Nanobody variants against an OmpA family protein from Ornithobacterium rhinotracheale

A leucine at the end of a helix, surrounded by four side chains of the starting nanobody, is the most distinctive residue of this site. The target is an OmpA family protein from Ornithobacterium rhinotracheale, possibly a single domain of it, and the binder is a 119-residue VHH. Nothing is measured in a laboratory: structures are predicted, and each outcome is read from a computed score.

Target sequence: MKLGGYTDNAGSQEVNQPLSNERAQTAMKTMVSLGLKKDRVSAEGYGAAHFVCATNDTPACMAQNRRVDLRVVEK

Starting nanobody: QVQLQESGGGLVQAGGSLRLSCAASGITISSYFMAWYRQTPGKQRERIAIIINPSITIYVDSVKGRFTISRDDAKNTMYLQMNSLIPEDTAVYYCNLLRLGADGPEEFWGRGTQVTVSS

Modelled complex:
């Protein structure tokens, strides 16, 4: 499975990319602690991308974009 | 406001079966991982089963093959089917919701239900 870290649209790439990666890495550590083997999970930060709420026009909208997504990797 | 209500615990003879339920209110379980923990007096609470999604369930060795975790998102409820019970399974059983949040994991806990297995 893959874990993706994301930010809202505030801030620069230089801030958002490492922040999103840190989110993904923290989530990966959580998954390993739950009993998933490290070779079955990967983590990547995408910064301000793939918005859940595309407008980023309210604090509630932006909060939806600050997230970690989990996707099952197909064979 | 968020509540997890365990039910189905009680006294059972060794070799018997119980089915625990965990009904959630004030929260929709579909975005959460769901787990069962148990605790005996004087020991740390241990996670015995977790369902991450329909394809991924993880059990500790002591319950593999005997316990089955499942979820029904339409009923907002998780289950633990416990078969071939032994006295060592005697514990308070807790349900747990866990979600990967932007600022770390988010968790909710039930109040626990006692399971007692007599020899």
């Amino acid at each position: 499975m893959k874990l993706g870290g994301y930010t809202d649209n505030a801030g620069s790439q230089e801030v958002n990319q490492p922040l999103s990666n840190e989110r993904a890495q923290t989530a990966m550590k959580t998954m390993v602690s739950l009993g998933l083997k490290k070779d079955r999970v990967s983590a990547e930060g995408y910064g301000a991308a793939h918005f859940v709420c595309a407008t980023n026009d309210t604090p509630a909208c932006m909060a939806q974009n600050r997230r970690v997504d989990l996707r099952v990797v197909e064979k | 406001q968020v509540q997890l209500q365990e039910s189905g615990g009680g006294l059972v003879q060794a070799g018997g079966s119980l089915r625990l339920s965990c009904a959630a209110s004030g929260i929709t379980i579909s975005s959460y991982f769901m787990a069962w923990y148990r605790q005996t007096p004087g020991k740390q609470r241990e996670r015995i089963a977790i369902i991450i999604n329909p394809s991924i369930t993880i059990y500790v060795d002591s319950v593999k093959g005997r316990f089955t975790i499942s979820r029904d998102d339409a009923k907002n409820t998780m289950y633990l089917q416990m078969n071939s019970l032994i006295p060592e399974d005697t514990a308070v059983y807790y349900c747990n919701l866990l979600r990967l949040g932007a600022d770390g994991p988010e968790e909710f806990w039930g109040r626990g239900t006692q399971v007692t297995v007599s020899s």

Numbering runs sequentially along each chain and follows no antibody scheme. The leucine is target L34, initially contacted by binder F33, R47, I50 and L98. Binder I52 and I58 reach the loop after the helix, while L100 and A102 lie farther back along it, toward target R23. Each variant is built on and compared with the best design so far, called the template, and all edits are in the binder.

1. Changing G to V at position 101, in CDR3, gives a variant expected to be a much weaker binder. The glycine only grazes target V68, and with valine the complex has no reliable placement. So faint a contact does not explain the loss, although a branched side chain could restrict the loop in this sequence context. The starting design remains the template.

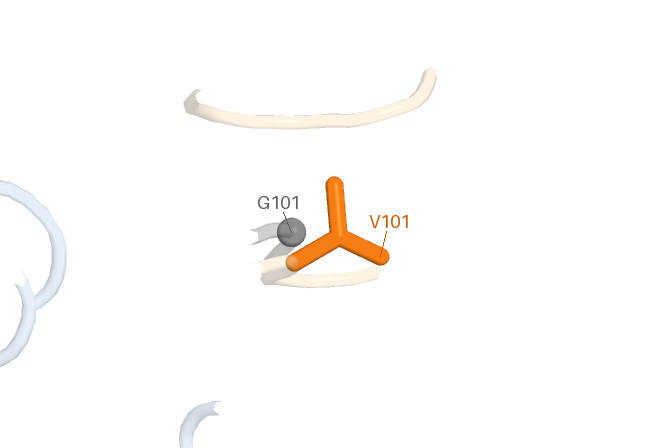
G to V at position 101, with no target residue near enough to draw; close-ups show old side chains in gray, new ones in orange and target residues in blue. These views use one predicted model apiece and draw its polar contacts as dashes; the text goes by what most predictions agree on, which may be fewer bonds.

2. With Y to F at position 32, in CDR1, the design is about level by the score. Neither ring makes a lasting contact with the target, so the tyrosine hydroxyl appears to contribute little. The edit is not kept.

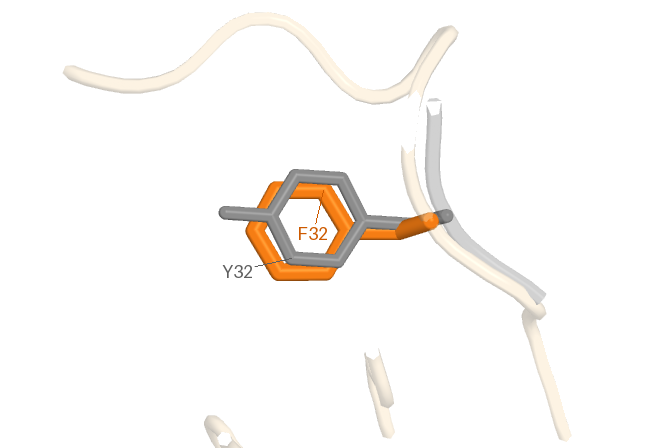
Y to F at position 32, with no target residue close enough to appear.

3. The CDR2 edit N to T at position 53 is superior by the score. Asparagine only brushes target V72, whereas threonine packs against it. Threonine's methyl group plausibly suits this nonpolar neighbor better than an amide does. This variant becomes the template.

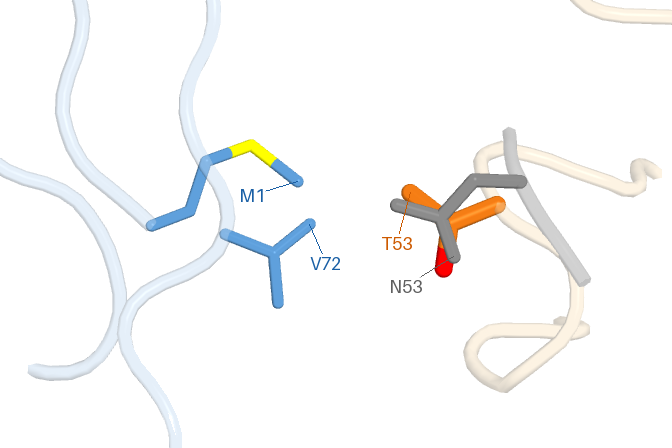
N to T at position 53, beside target M1 and V72.

4. Combining I to F at position 50 with T to M at position 53 produces what is expected to be a much weaker binder. In the template, these CDR2 residues rest on target L34 and V72 respectively, but the variant cannot be placed with confidence. Both replacements are larger and may crowd the interface, though their effects cannot be separated. Both are discarded.

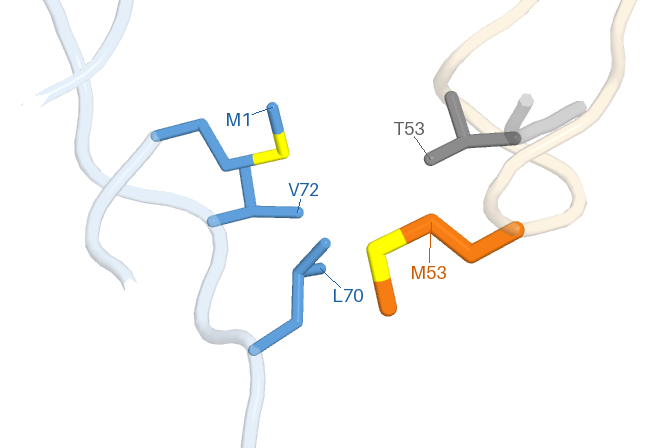
T to M at position 53, with target M1, L70 and V72.

5. A variant carrying I to L at position 52 and L to Q at position 100 is far inferior by the score. Binder I52 had covered target M31 and L36, while L100 lay against target A27, T30, M31 and V68. No dependable pose remains. A polar amide seems poorly suited to that largely nonpolar patch, but the edit at 52 may also contribute. The template stands.

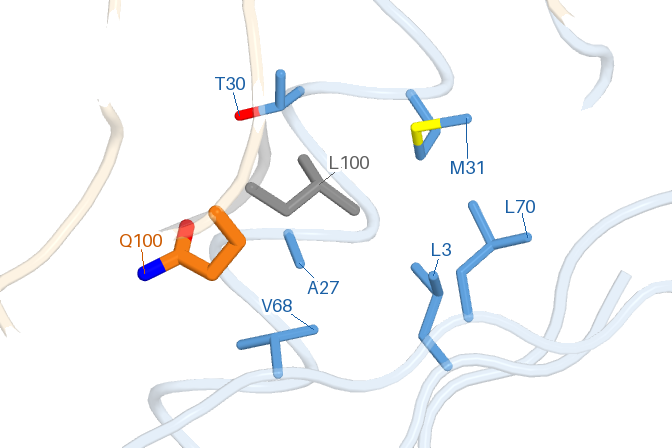
L to Q at position 100, laid onto the earlier design's pose, among target L3, A27, T30, M31, V68 and L70.

6. Pairing I to L at position 52 with L to I at position 100 is also expected to give a much weaker binder. Again no binding arrangement is predicted with confidence, even though both positions keep their size and hydrophobicity. Side-chain shape may therefore matter, at 100 or through the edit at 52 that this variant shares with the previous one. Neither edit is retained.

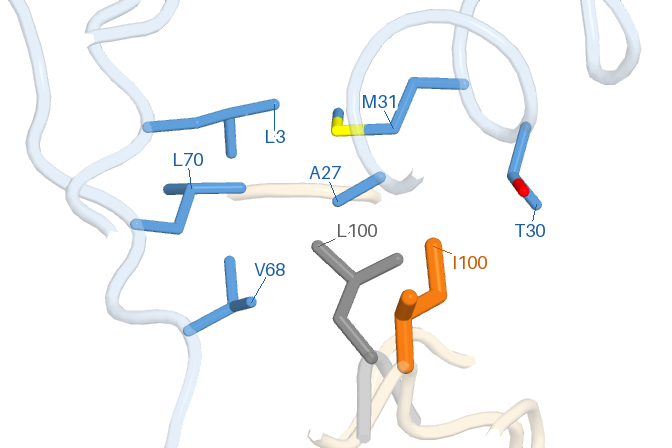
L to I at position 100, with target L3, A27, T30, M31, V68 and L70.

7. Together, F to W at position 33 and A to S at position 102 are far inferior by the score. The template's F33, in CDR1, spans target M31, L34 and L70, and its A102 contacts target R23 and R66, with a backbone hydrogen bond to R23. The variant has no trustworthy pose. Tryptophan may be too bulky, or serine may disturb CDR3, and both edits are dropped.

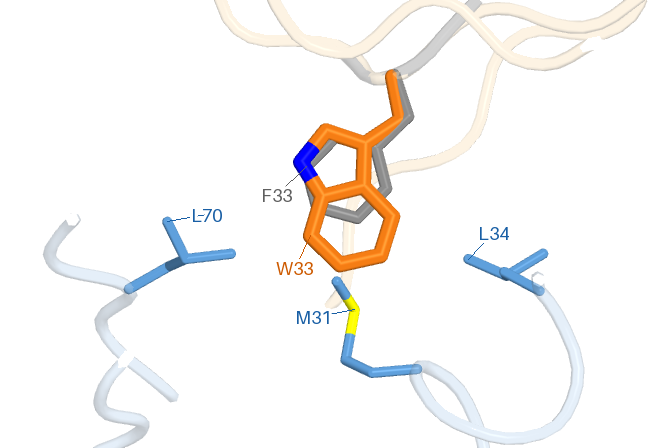
F to W at position 33, laid onto the earlier design's pose, near target M31, L34 and L70.

8. The design with M to V at position 34 and T to I at position 57 is expected to be a stronger binder. These CDR1 and CDR2 positions have no persistent target contact before or after, so contacts do not account for the gain. An effect on the nanobody's own packing is possible, but neither edit can be credited alone. Both enter the template.

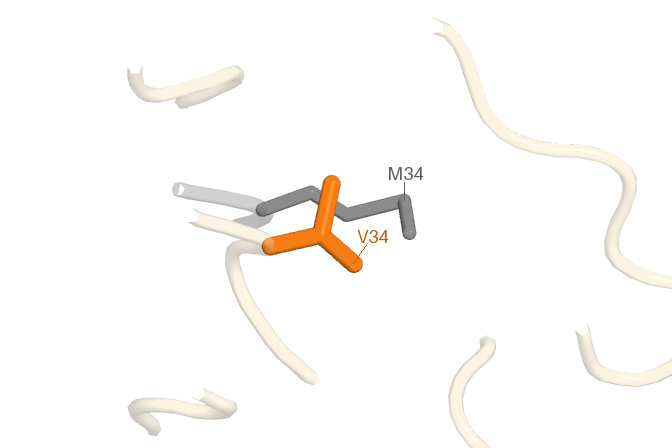
M to V at binder position 34, with no target residue within drawing range.

9. Introducing F to L at position 33 and I to L at position 52 makes the design inferior by the score. L33 loses target L70 and only skims M31 and L34. L52 keeps target M31 and L36 and adds L34, while binder I56 gains target L36 and binder L100 loses target V68. The smaller residue at 33 may underfill the space the ring occupied. A pose survives with L52, hinting that position 100 contributed in variants 5 and 6, although the template differs. The pair is set aside.

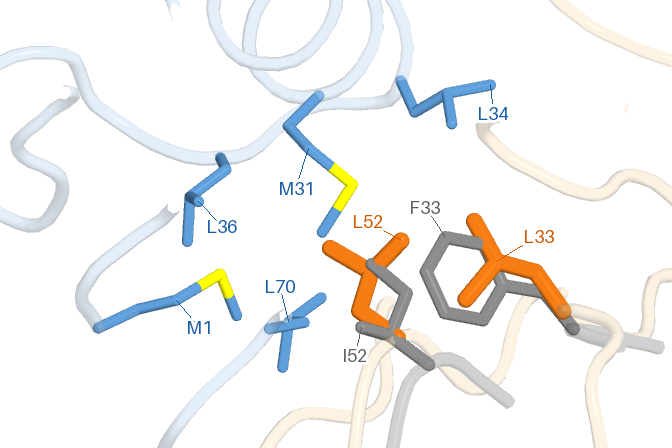
I to L at position 52 and F to L at position 33, with target M1, M31, L34, L36 and L70.

10. The single CDR3 edit L to Y at position 98 yields an expected binder much weaker than the template. Leucine packs against target L34, whereas tyrosine lies on target T30 instead, and binder L100 loses target V68. The larger, polar-tipped ring apparently cannot reproduce the fit between the two leucines. L98 stays.

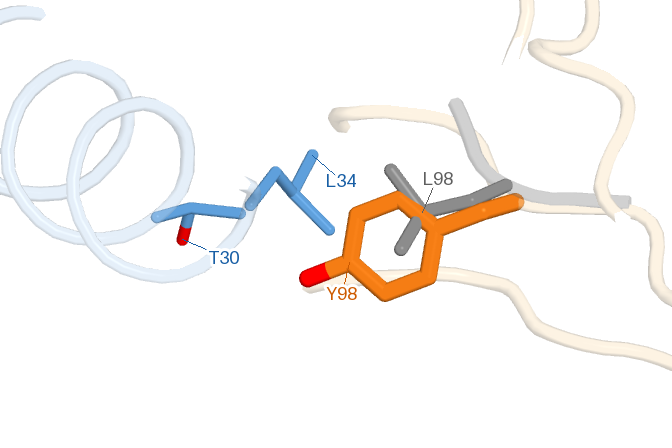
L to Y at position 98, beside target T30 and L34.

11. With G to V at position 101 and P to Y at position 105, the design is superior by the score. V101 grazes target V68 just as glycine did, and binder L100 loses its contact there. Y105, however, lies against target T30, which proline scarcely reached. The ring's added surface is a plausible source of the gain, since V101 alone fared badly in variant 1. That was another template, and Y105 is not tested alone, so the two edits may cooperate. Both are carried forward.

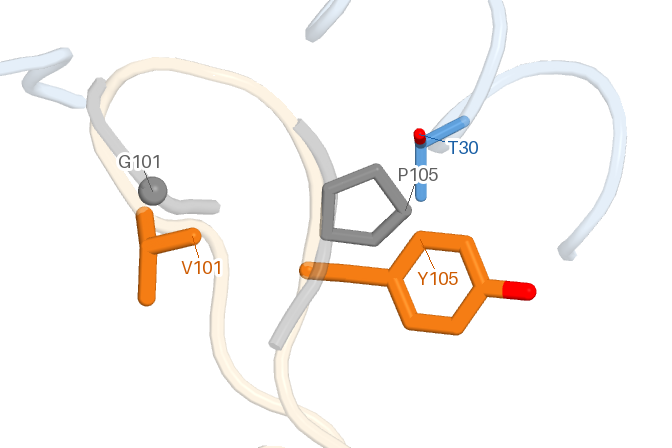
P to Y at position 105 and G to V at position 101, with target T30.

12. Changing T to I at position 53 and I to W at position 58 is expected to make a weaker binder. I53 preserves the contact with target V72, but W58 has no stable partner where isoleucine had packed against target G35 and L36. Losing that loop contact is the likelier cause, although it is not isolated. The template is unchanged.

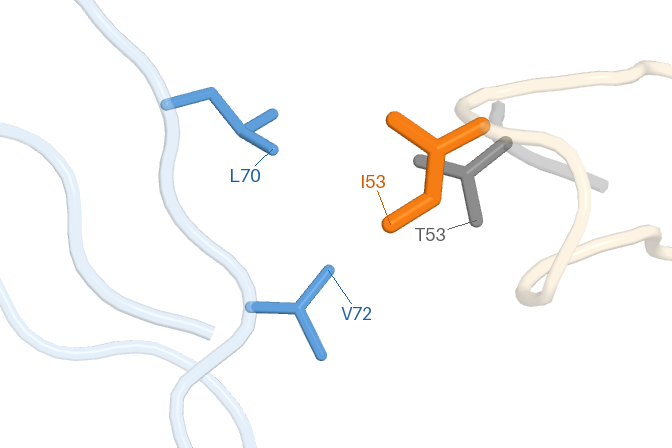
T to I at position 53, near target L70 and V72.

13. The combination of L to K at position 98 and Y to F at position 105 is far inferior by the score. K98 still reaches target L34, and F105 still rests on target T30. Elsewhere, binder R47 loses its hydrogen bond to the target S33 backbone, and binder L100 loses T30. A charge beside L34 may unsettle the interface, though the missing hydroxyl at 105 could also matter. Neither edit is adopted.

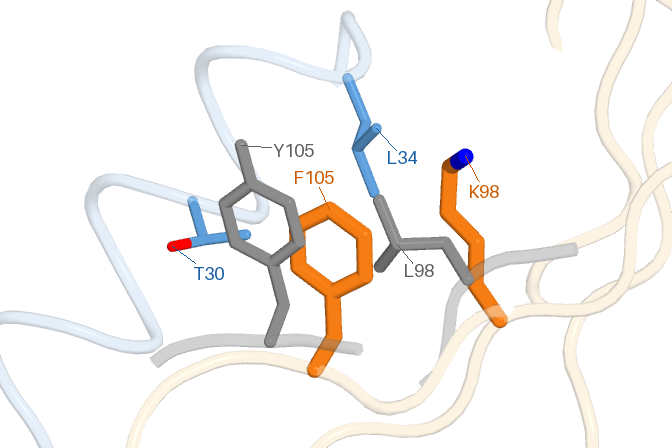
L to K at position 98 and Y to F at position 105, with target T30 and L34.

14. Editing S to G at position 55 and I to L at position 56 leaves the design essentially tied by the score. Position 55 stays clear of the target. L56 settles against target L36, where isoleucine only brushed M1 and L36, yet this closer contact brings no evident net benefit. The template is retained.

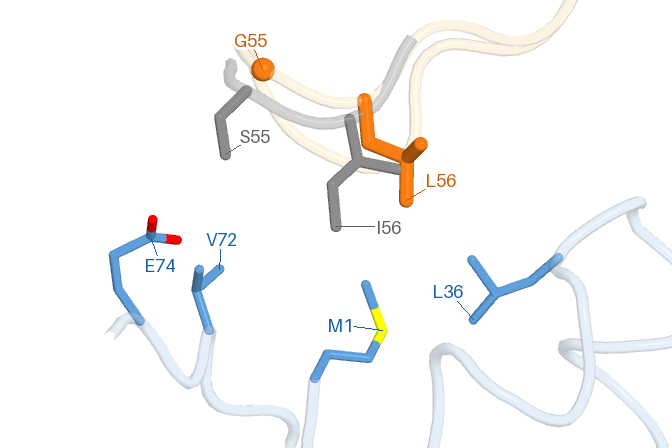
I to L at position 56 and S to G at position 55, with target M1, L36, V72 and E74.

15. A variant with D to W at position 103 and G to L at position 104 is expected to be a much weaker binder. In the template, D103 forms a salt bridge with target R23 and G104 lightly touches target T26. The variant lacks a credible pose. Removing the charge pair and adding bulk beside the helix could each be responsible, and both edits are rejected.

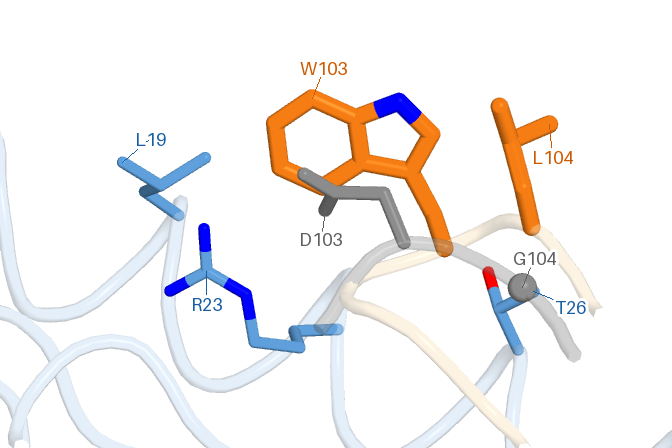
D to W at position 103 and G to L at position 104, with target L19, R23 and T26.

16. With S to D at position 55 and A to G at position 102, the design is far inferior by the score. D55, like serine, finds no steady partner. Alanine had packed against target R23, whereas glycine makes only glancing contacts with R23, R66, R67 and V68, and binder Y105 loses target T30. Removing the methyl group may loosen CDR3, although an effect of the new charge is not excluded. The template stands.

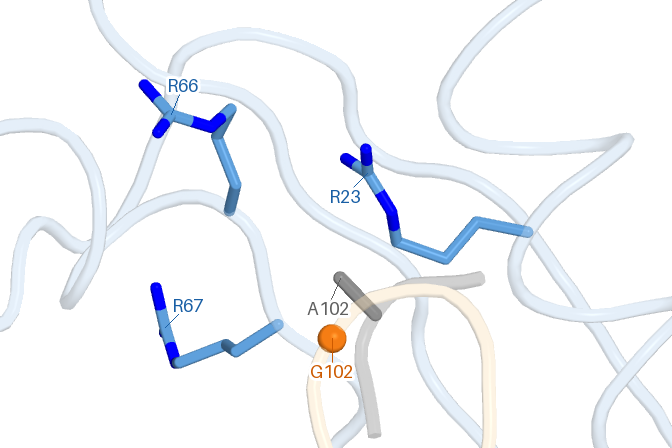
A to G at position 102, near target R23, R66 and R67.

17. On its own, G to Q at position 104 gives a design expected to be a much weaker binder. Glycine makes only a light contact with target T26, yet glutamine leaves the complex without a reliable placement. This position probably needs glycine's small size or backbone freedom, which would also fit variant 15. G104 is kept.

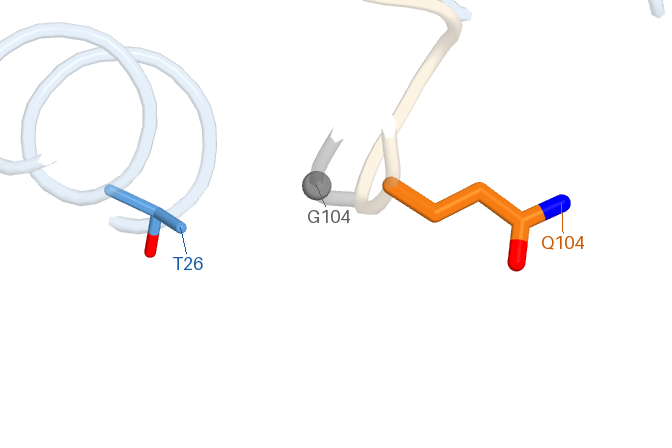
G to Q at position 104, beside target T26.

18. The pair F to M at position 33 and I to D at position 56 is inferior by the score. M33 holds target M31 and L34 but loses L70. D56 packs against target L36, which isoleucine only grazed, and forms a salt bridge with target R40. Meanwhile binder I52 loses target M31, and binder Y105 loses target T30. The new charge pair apparently fails to offset the lost packing, and neither edit is kept.

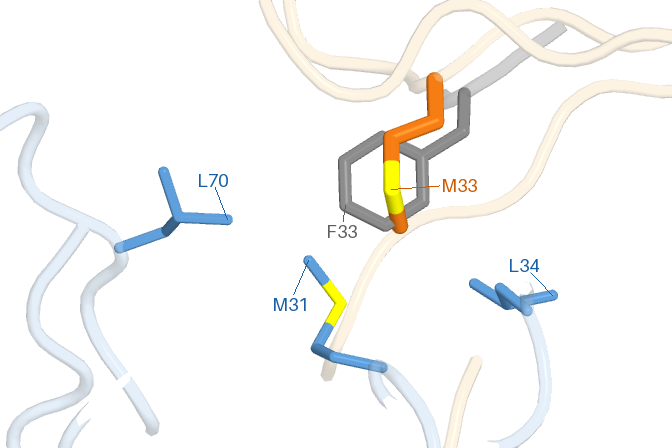
F to M at position 33, with target M31, L34 and L70.

The best design overall is variant 11, which carries M to V at position 34, N to T at position 53, T to I at position 57, G to V at position 101 and P to Y at position 105. It is far superior to the start by the score, and its interface is predicted with moderate confidence.

Final nanobody: QVQLQESGGGLVQAGGSLRLSCAASGITISSYFVAWYRQTPGKQRERIAIIITPSIIIYVDSVKGRFTISRDDAKNTMYLQMNSLIPEDTAVYYCNLLRLVADGYEEFWGRGTQVTVSS

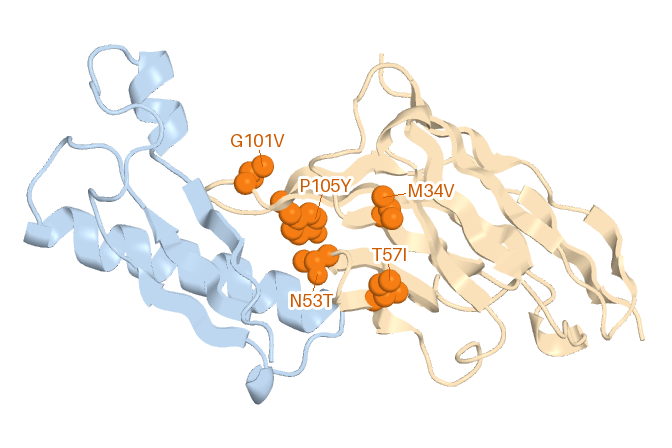
The whole final complex, with the target in pale blue, the binder in pale orange and side chains that differ from the start as orange spheres.

For this target, the predictions favor closely fitted nonpolar side chains along the helix. Binder F33, I50 and L98 surround target L34, with framework R47 hydrogen bonding to the backbone of target S33 and L34. Phenylalanine at 33 also reaches target L70, which leucine and methionine miss. Binder I52 and L100 cover target M31, with L100 extending to A27 and T30. At the edges, the favored residues are threonine at 53 against target V72, isoleucine at 58 against target G35 and L36, and tyrosine at 105 against target T30. Near target R23, they are a small alanine at 102, an acidic aspartate at 103 and glycine at 104.

The clearest things to avoid, each tested alone, are tyrosine at 98, glutamine at 104 and valine at 101 without its accompanying edits. Paired edits also suggest caution with extra bulk at 33, 50 or 58, a charge at 98, and any reshaping of L100. The predictions favor preserving the fit around target M31 and L34 while extending contact at its margins.